# Fitting a nanobody to a pentatricopeptide repeat protein

A protein surface that mixes charged and nonpolar groups poses a chemical problem. Covering the nonpolar groups is favorable, but stripping water from the neighboring charges costs energy unless the binder supplies partners for them. The largely helical site considered here, on a pentatricopeptide repeat-containing protein from rosids, presented such a mixture to a nanobody of 121 residues. All structures and binding outcomes below were predicted by computation, and none came from an assay.

Target sequence: MGNRVDEAGSLWNMVLHTHSRSISKRLFSRMISLFYHHSMPDKIIEVFADMEELCVRPDENTVKKVTRAFQELGEEEKQKLVLRRYMSKWKYIHFNGE

Starting nanobody: QVQLQESGGGLVQPGGSLRLSCAASGQLLILFKMSWVRQAPGKGLEVVSDIDAFNDRTYYADSVRGRFTISRDNAKNTLYLQMNSLKPEDTAVYYCAKPPHTLLGSGEYYRGPGTQVTVSS

Residues were numbered sequentially along each chain, without an antibody numbering scheme.

In the starting model, the binder's first loop, CDR1, lay against target residues that included Phe48, Glu52, Phe70, Leu81 and Val82. CDR2 reached the target's Ile45 and Lys78, while CDR3 met its Leu16, Asp50, Glu53 and Leu54. Each trial edited the best design so far, called the parent, and was compared with it.

## Trial 1: Phe54Glu

The prediction was that Phe54Glu weakened binding. In the parent, this CDR2 phenylalanine rested on target Ile45 and made a backbone hydrogen bond with target Lys78. The variant could not be placed reliably on the target, so any explanation was an inference from the old contacts. Glutamate could in principle have kept the backbone bond, but a carboxylate was probably a poor neighbor for isoleucine. The parent was kept.

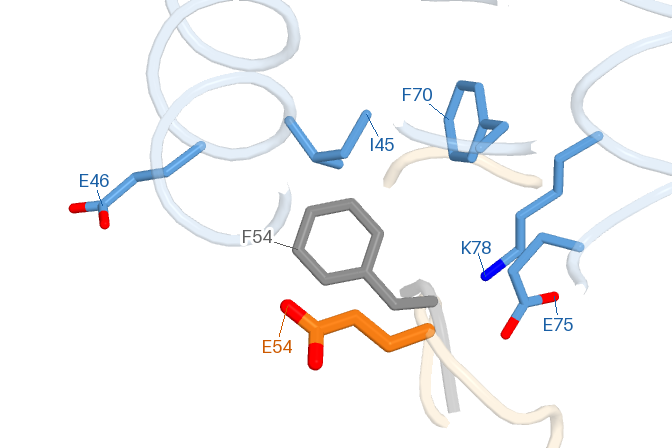
Phe54Glu is shown with the old side chain in gray, the new one in orange, and target residues including Ile45, Phe70 and Lys78 in blue. These views use one predicted model apiece and draw its polar contacts as dashes; only those that persist from model to model count as bonds in the text.

## Trial 2: Ile30Val + Leu31His

Ile30Val + Leu31His pushed predicted binding downward. In the parent's CDR1, Ile30 touched target Lys78 and Leu81, and Leu31 touched target Phe48, Glu52 and Phe70. No dependable arrangement emerged for the variant. Shortening one side chain and making the other more polar may each have eroded nonpolar contact, but their effects could not be separated. Neither edit was retained.

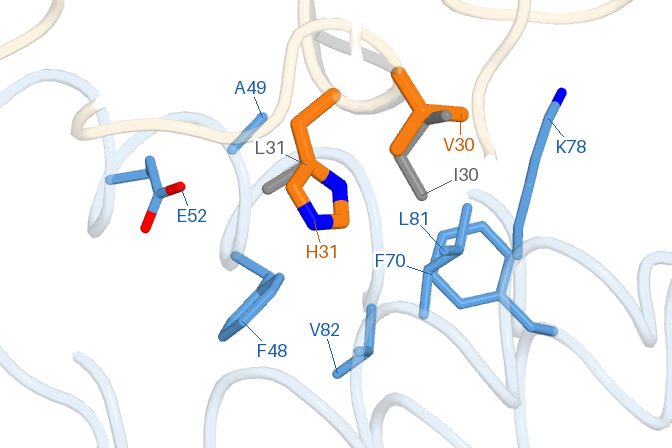
Ile30Val + Leu31His is laid onto the parent's pose near target Phe48, Glu52, Phe70, Lys78 and Leu81.

## Trial 3: Gln27Phe

Introducing Gln27Phe was predicted to lower binding to the target. The parent's Gln27, in CDR1, lay against target Glu52, whereas the position of the variant was uncertain. A flexible, polar amide plausibly suited that acidic neighbor better than a rigid ring did. Glutamine stayed.

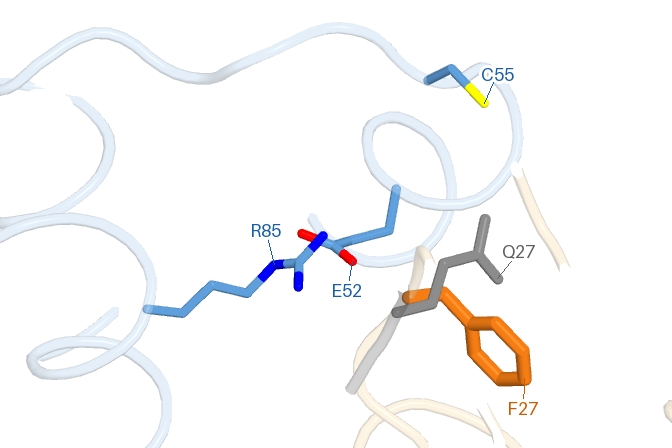
Gln27Phe appears beside target Glu52, Cys55 and Arg85.

## Trial 4: Ile30Asp

Relative to the parent, Ile30Asp was computed to be detrimental to binding. The binder's Ile30 had leaned on target Lys78 and Leu81, and the variant gave no trustworthy contacts to compare. Although aspartate can pair with lysine, much of a lysine side chain is hydrocarbon. Together with the leucine, it probably formed a surface better suited to a nonpolar partner. The edit was dropped.

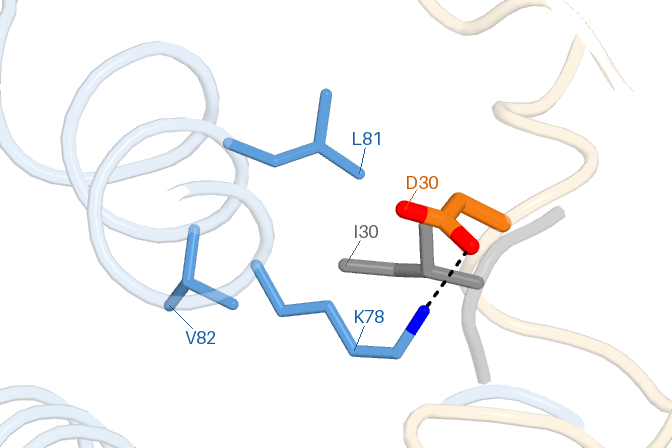
Ile30Asp is drawn with target Lys78, Leu81 and Val82.

## Trial 5: Phe32Asn

The modelling suggested that Phe32Asn weakened binding. The parent's CDR1 ring covered target Ala49, Glu52 and Glu53, but the variant had no well-defined position on the target. Asparagine may have been too short to span that surface, and it brought no charge to complement the glutamates. The parent stood.

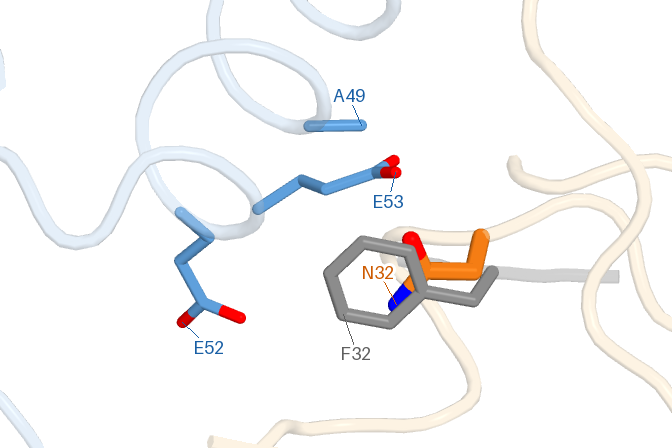
Phe32Asn is shown next to target Ala49, Glu52 and Glu53.

## Trial 6: Lys98Asn

Lys98Asn moved computed binding downward. In the parent, this CDR3 lysine formed a salt bridge with target Glu53. The new complex was too uncertain to inspect, but a short, neutral amide could not have reproduced an ion pair, which was the likely cost. Lysine was retained.

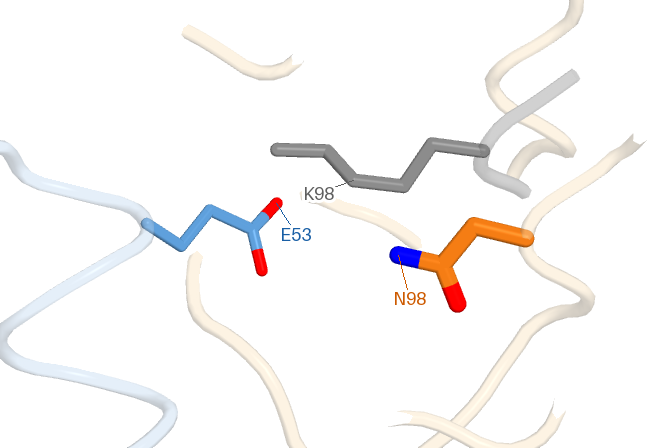
Lys98Asn appears with target Glu53.

## Trial 7: Gln27Phe + Leu31Asp

Introducing Gln27Phe + Leu31Asp lowered predicted binding. Both original CDR1 residues touched target Glu52, and Leu31 also met target Phe48 and Phe70. The variant could not be positioned with confidence. An aspartate among aromatic rings and beside another acid seemed unfavorable, but Gln27Phe had already fared worse alone, so the aspartate's share remained unknown. Both edits were discarded.

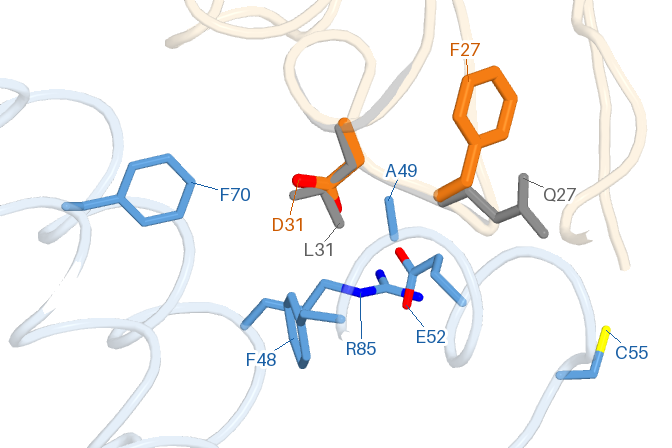
Gln27Phe + Leu31Asp is laid onto the parent's pose near target Phe48, Glu52, Phe70 and Arg85.

## Trial 8: His101Val

Compared with the parent, His101Val was predicted to be roughly neutral for binding. The CDR3 histidine had formed a hydrogen bond with target Asp50. Valine instead nestled against target Asp50 and Glu53, while the binder's Leu104 lost contact with that glutamate. The new packing apparently offset the losses, suggesting that the hydrogen bond was dispensable. With no clear gain, the parent was kept.

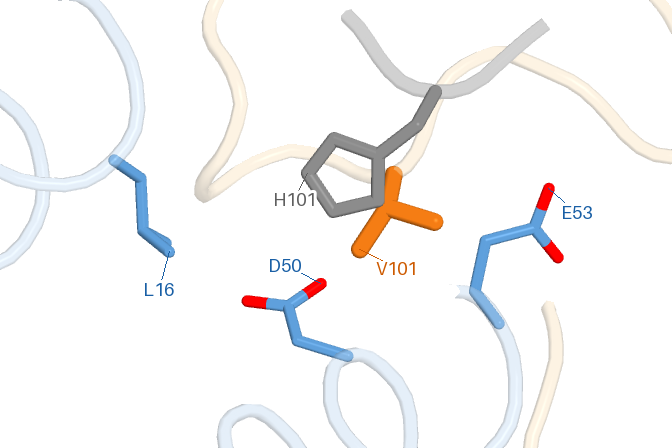
His101Val is drawn with target Leu16, Asp50 and Glu53.

## Trial 9: Gly26Trp

The calculation indicated that Gly26Trp weakened binding. The parent's Gly26, in CDR1, made a backbone hydrogen bond with target Arg85, and no reliable complex was obtained after the edit. Glycine permits close approaches and backbone angles that are difficult for other residues, so tryptophan may have crowded the site or reshaped the loop. Glycine stayed.

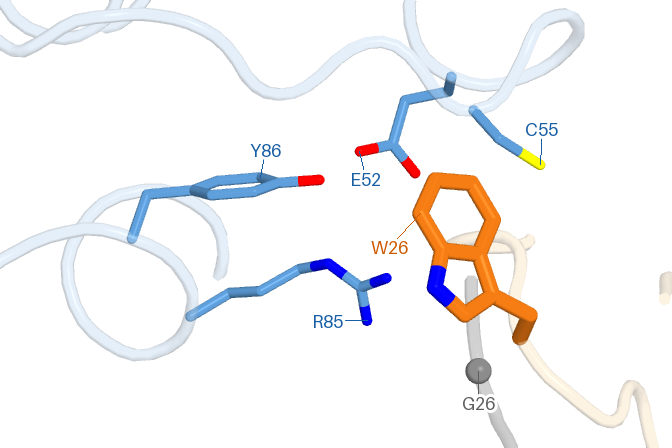
Gly26Trp is shown among target Glu52, Cys55, Arg85 and Tyr86.

## Trial 10: Ile30Glu + Leu103Lys

Ile30Glu + Leu103Lys drove modelled binding downward. The binder's Ile30 had contacted target Lys78 and Leu81, while its Leu103, in CDR3, had contacted target Asn13 and Leu16. The variant's placement was unresolved. Both edits put charge where hydrocarbon had been packed, so either could have been responsible. The starting design remained the parent.

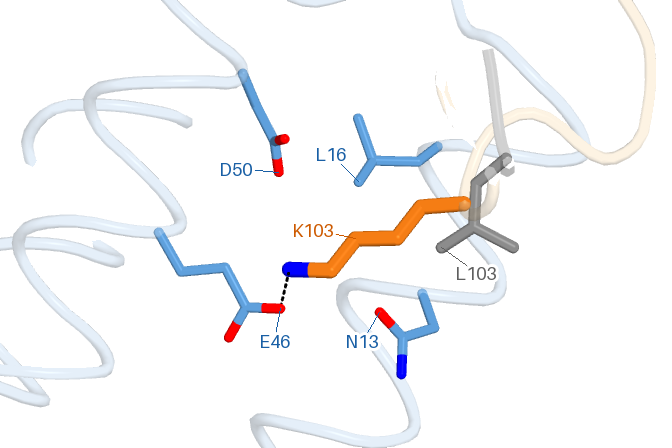
The Leu103Lys edit appears with target Asn13, Leu16, Glu46 and Asp50.

## Trial 11: Ile30Phe

Introducing Ile30Phe was predicted to raise binding greatly. The ring preserved the contacts with target Lys78 and Leu81 and also reached target Phe70, which the binder's Leu31 no longer touched. Target Lys78 lost its salbridge partner, binder Asp56, but was also no longer close to the like charge of framework Arg72.

The simplest inference was that a larger, aromatic side chain filled this nonpolar patch more completely, although the rearranged charges may have contributed. The variant became the parent.

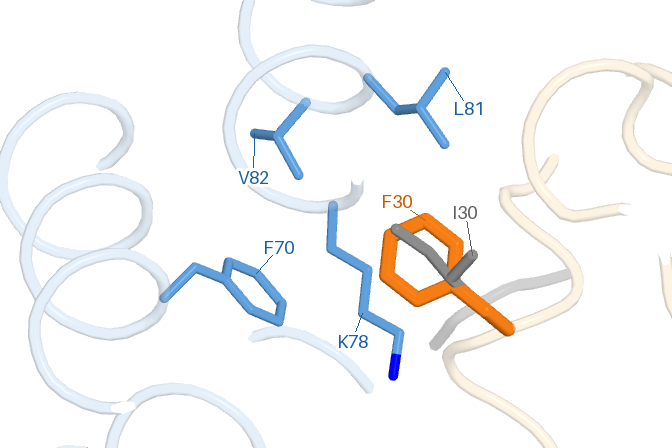
Ile30Phe is drawn with target Phe70, Lys78, Leu81 and Val82.

## Trial 12: Phe32Asn + His101Glu

Against the new parent, Phe32Asn + His101Glu was computed to be strongly detrimental to binding. The binder's Phe32 had rested on target Glu52 and Glu53, and its His101 had hydrogen-bonded to target Asp50 while touching target Glu53. The variant yielded no credible arrangement. The added glutamate may have been repelled by these acids, but Phe32Asn had been unfavorable alone, so repulsion could not be singled out. Neither edit was carried forward.

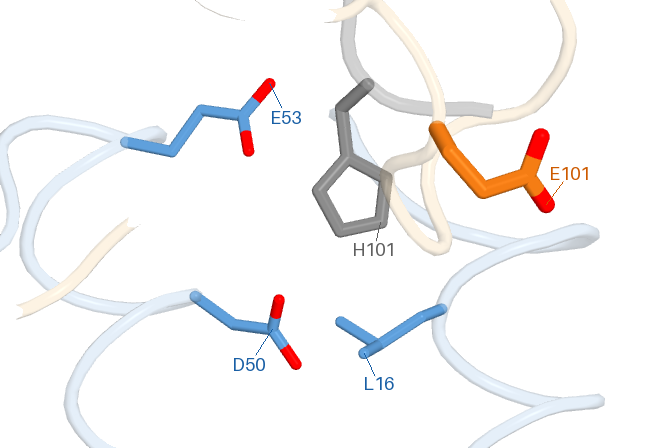
The His101Glu edit is shown beside target Leu16, Asp50 and Glu53.

## Trial 13: Phe30Thr

The prediction was that Phe30Thr weakened binding severely. The parent's ring had spanned target Phe70, Lys78 and Leu81, and the variant could not be reliably seated. Small, polar threonine presumably left that patch poorly covered, consistent with the advantage of phenylalanine over isoleucine and of isoleucine over aspartate. The binder kept Phe30.

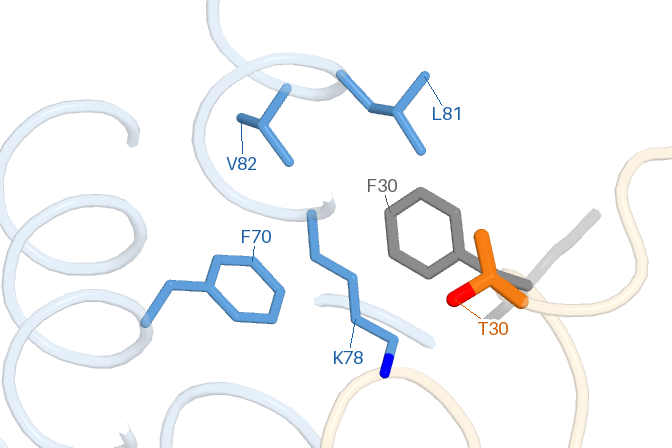
Phe30Thr appears among target Phe70, Lys78, Leu81 and Val82.

## Trial 14: Phe32Arg

Phe32Arg pushed predicted binding upward. Where phenylalanine had merely lain against target Glu52 and Glu53, arginine formed salt bridges with them. Nearby, target Glu52 gained a backbone hydrogen bond with binder Leu28 and lost contact with binder Leu31. The binder's Lys98 settled against target Glu53, and its Arg72 again approached the like charge of target Lys78.

Since asparagine had fared worse here, polarity alone seemed insufficient, and the benefit probably came from positive charge on a long side chain. Arg32 joined Phe30 in the parent.

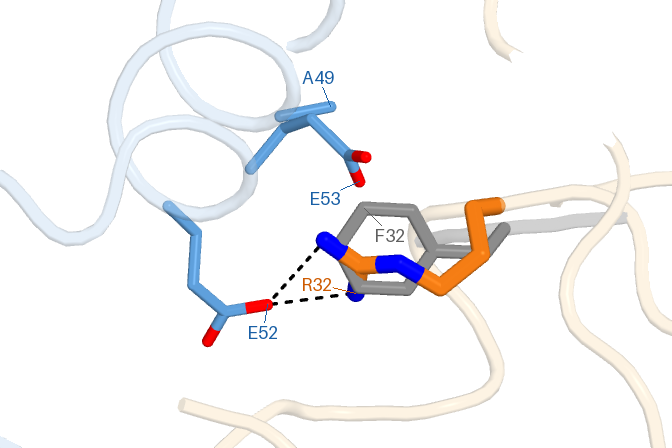
Phe32Arg is drawn with target Ala49, Glu52 and Glu53.

## Trial 15: Lys98His

Introducing Lys98His lowered computed binding to the target. Lysine had both lain along target Glu53 and paired with its charge, whereas histidine only grazed it. The binder's Arg32 traded its salt bridge with target Glu52 for one with target Asp50 and came against target Ala49, while binder Phe54 reached target Asp42. Binder Gln27 lost its hydrogen bond to the backbone of target Glu52, and binder Leu104 left target Leu54.

Histidine, shorter and mostly neutral, apparently shared asparagine's inability to replace the ion pair. The parent was kept.

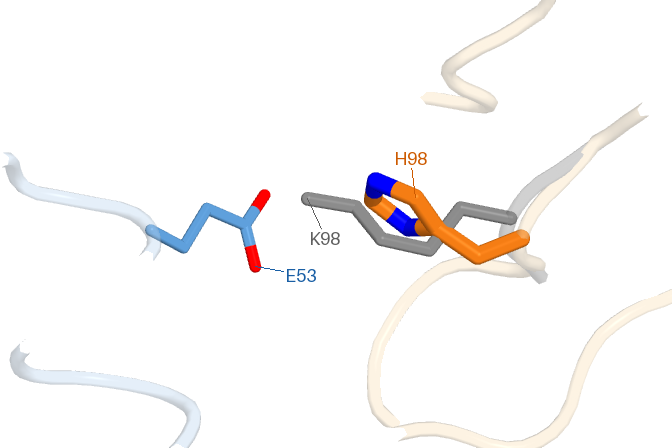
Lys98His is shown with target Glu53, with the old binder laid onto the new pose.

## Trial 16: Leu103Val + Leu104Trp

Relative to the parent, Leu103Val + Leu104Trp was predicted to be beneficial for binding. In CDR3, Val103 kept the contact with target Leu16 and exchanged target Asn13 for His17. Trp104 preserved leucine's contacts with target Leu16, Ser20, Glu53 and Leu54 and extended to target Arg21 and Asp50. The broad indole plausibly covered more of this mixed surface, but neither edit was tried alone, so the credit belonged to the pair. Both were carried forward.

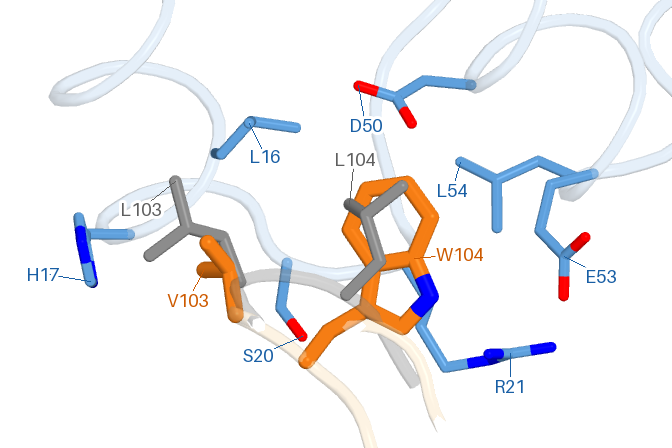
Leu103Val + Leu104Trp appears with target Leu16, His17, Ser20, Arg21, Asp50, Glu53 and Leu54.

## The final design

The best design carried Ile30Phe + Phe32Arg + Leu103Val + Leu104Trp. Its predicted binding was far better than that of the start, and its interface was modelled with confidence.

Final nanobody: QVQLQESGGGLVQPGGSLRLSCAASGQLLFLRKMSWVRQAPGKGLEVVSDIDAFNDRTYYADSVRGRFTISRDNAKNTLYLQMNSLKPEDTAVYYCAKPPHTVWGSGEYYRGPGTQVTVSS

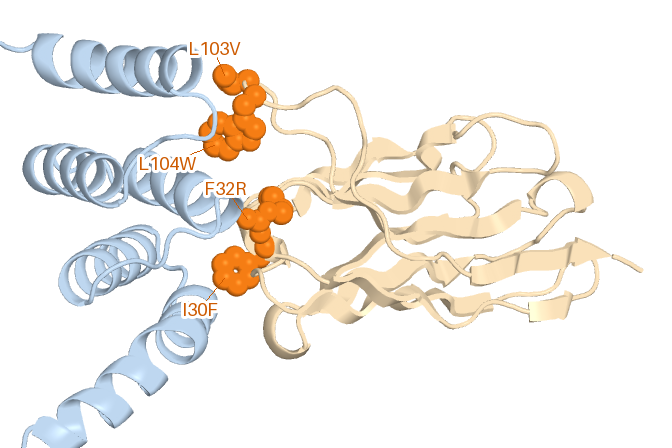
The whole final complex is shown with the target in pale blue, the binder in pale orange, and side chains that differ from the start as orange spheres.

## What the predictions favored

The predictions favored nonpolar bulk against the target's nonpolar patches. The largest gain came from phenylalanine at binder position 30, facing target Phe70, Leu81 and Lys78. The binder's Leu28, Leu31 and Phe54 supplied further packing, and its Val103 and Trp104 were favored as a pair around target Leu16 and Leu54.

Opposite target Glu52 and Glu53, the preference was for long, positive side chains, with arginine at binder position 32 and lysine at 98. Binder position 101 accepted histidine or valine about equally.

The binder edits to avoid, on these predictions, were acids at positions 30 and 54, small polar residues at 30 and 32, shorter and largely neutral residues at 98, and large rings in place of Gly26 or Gln27.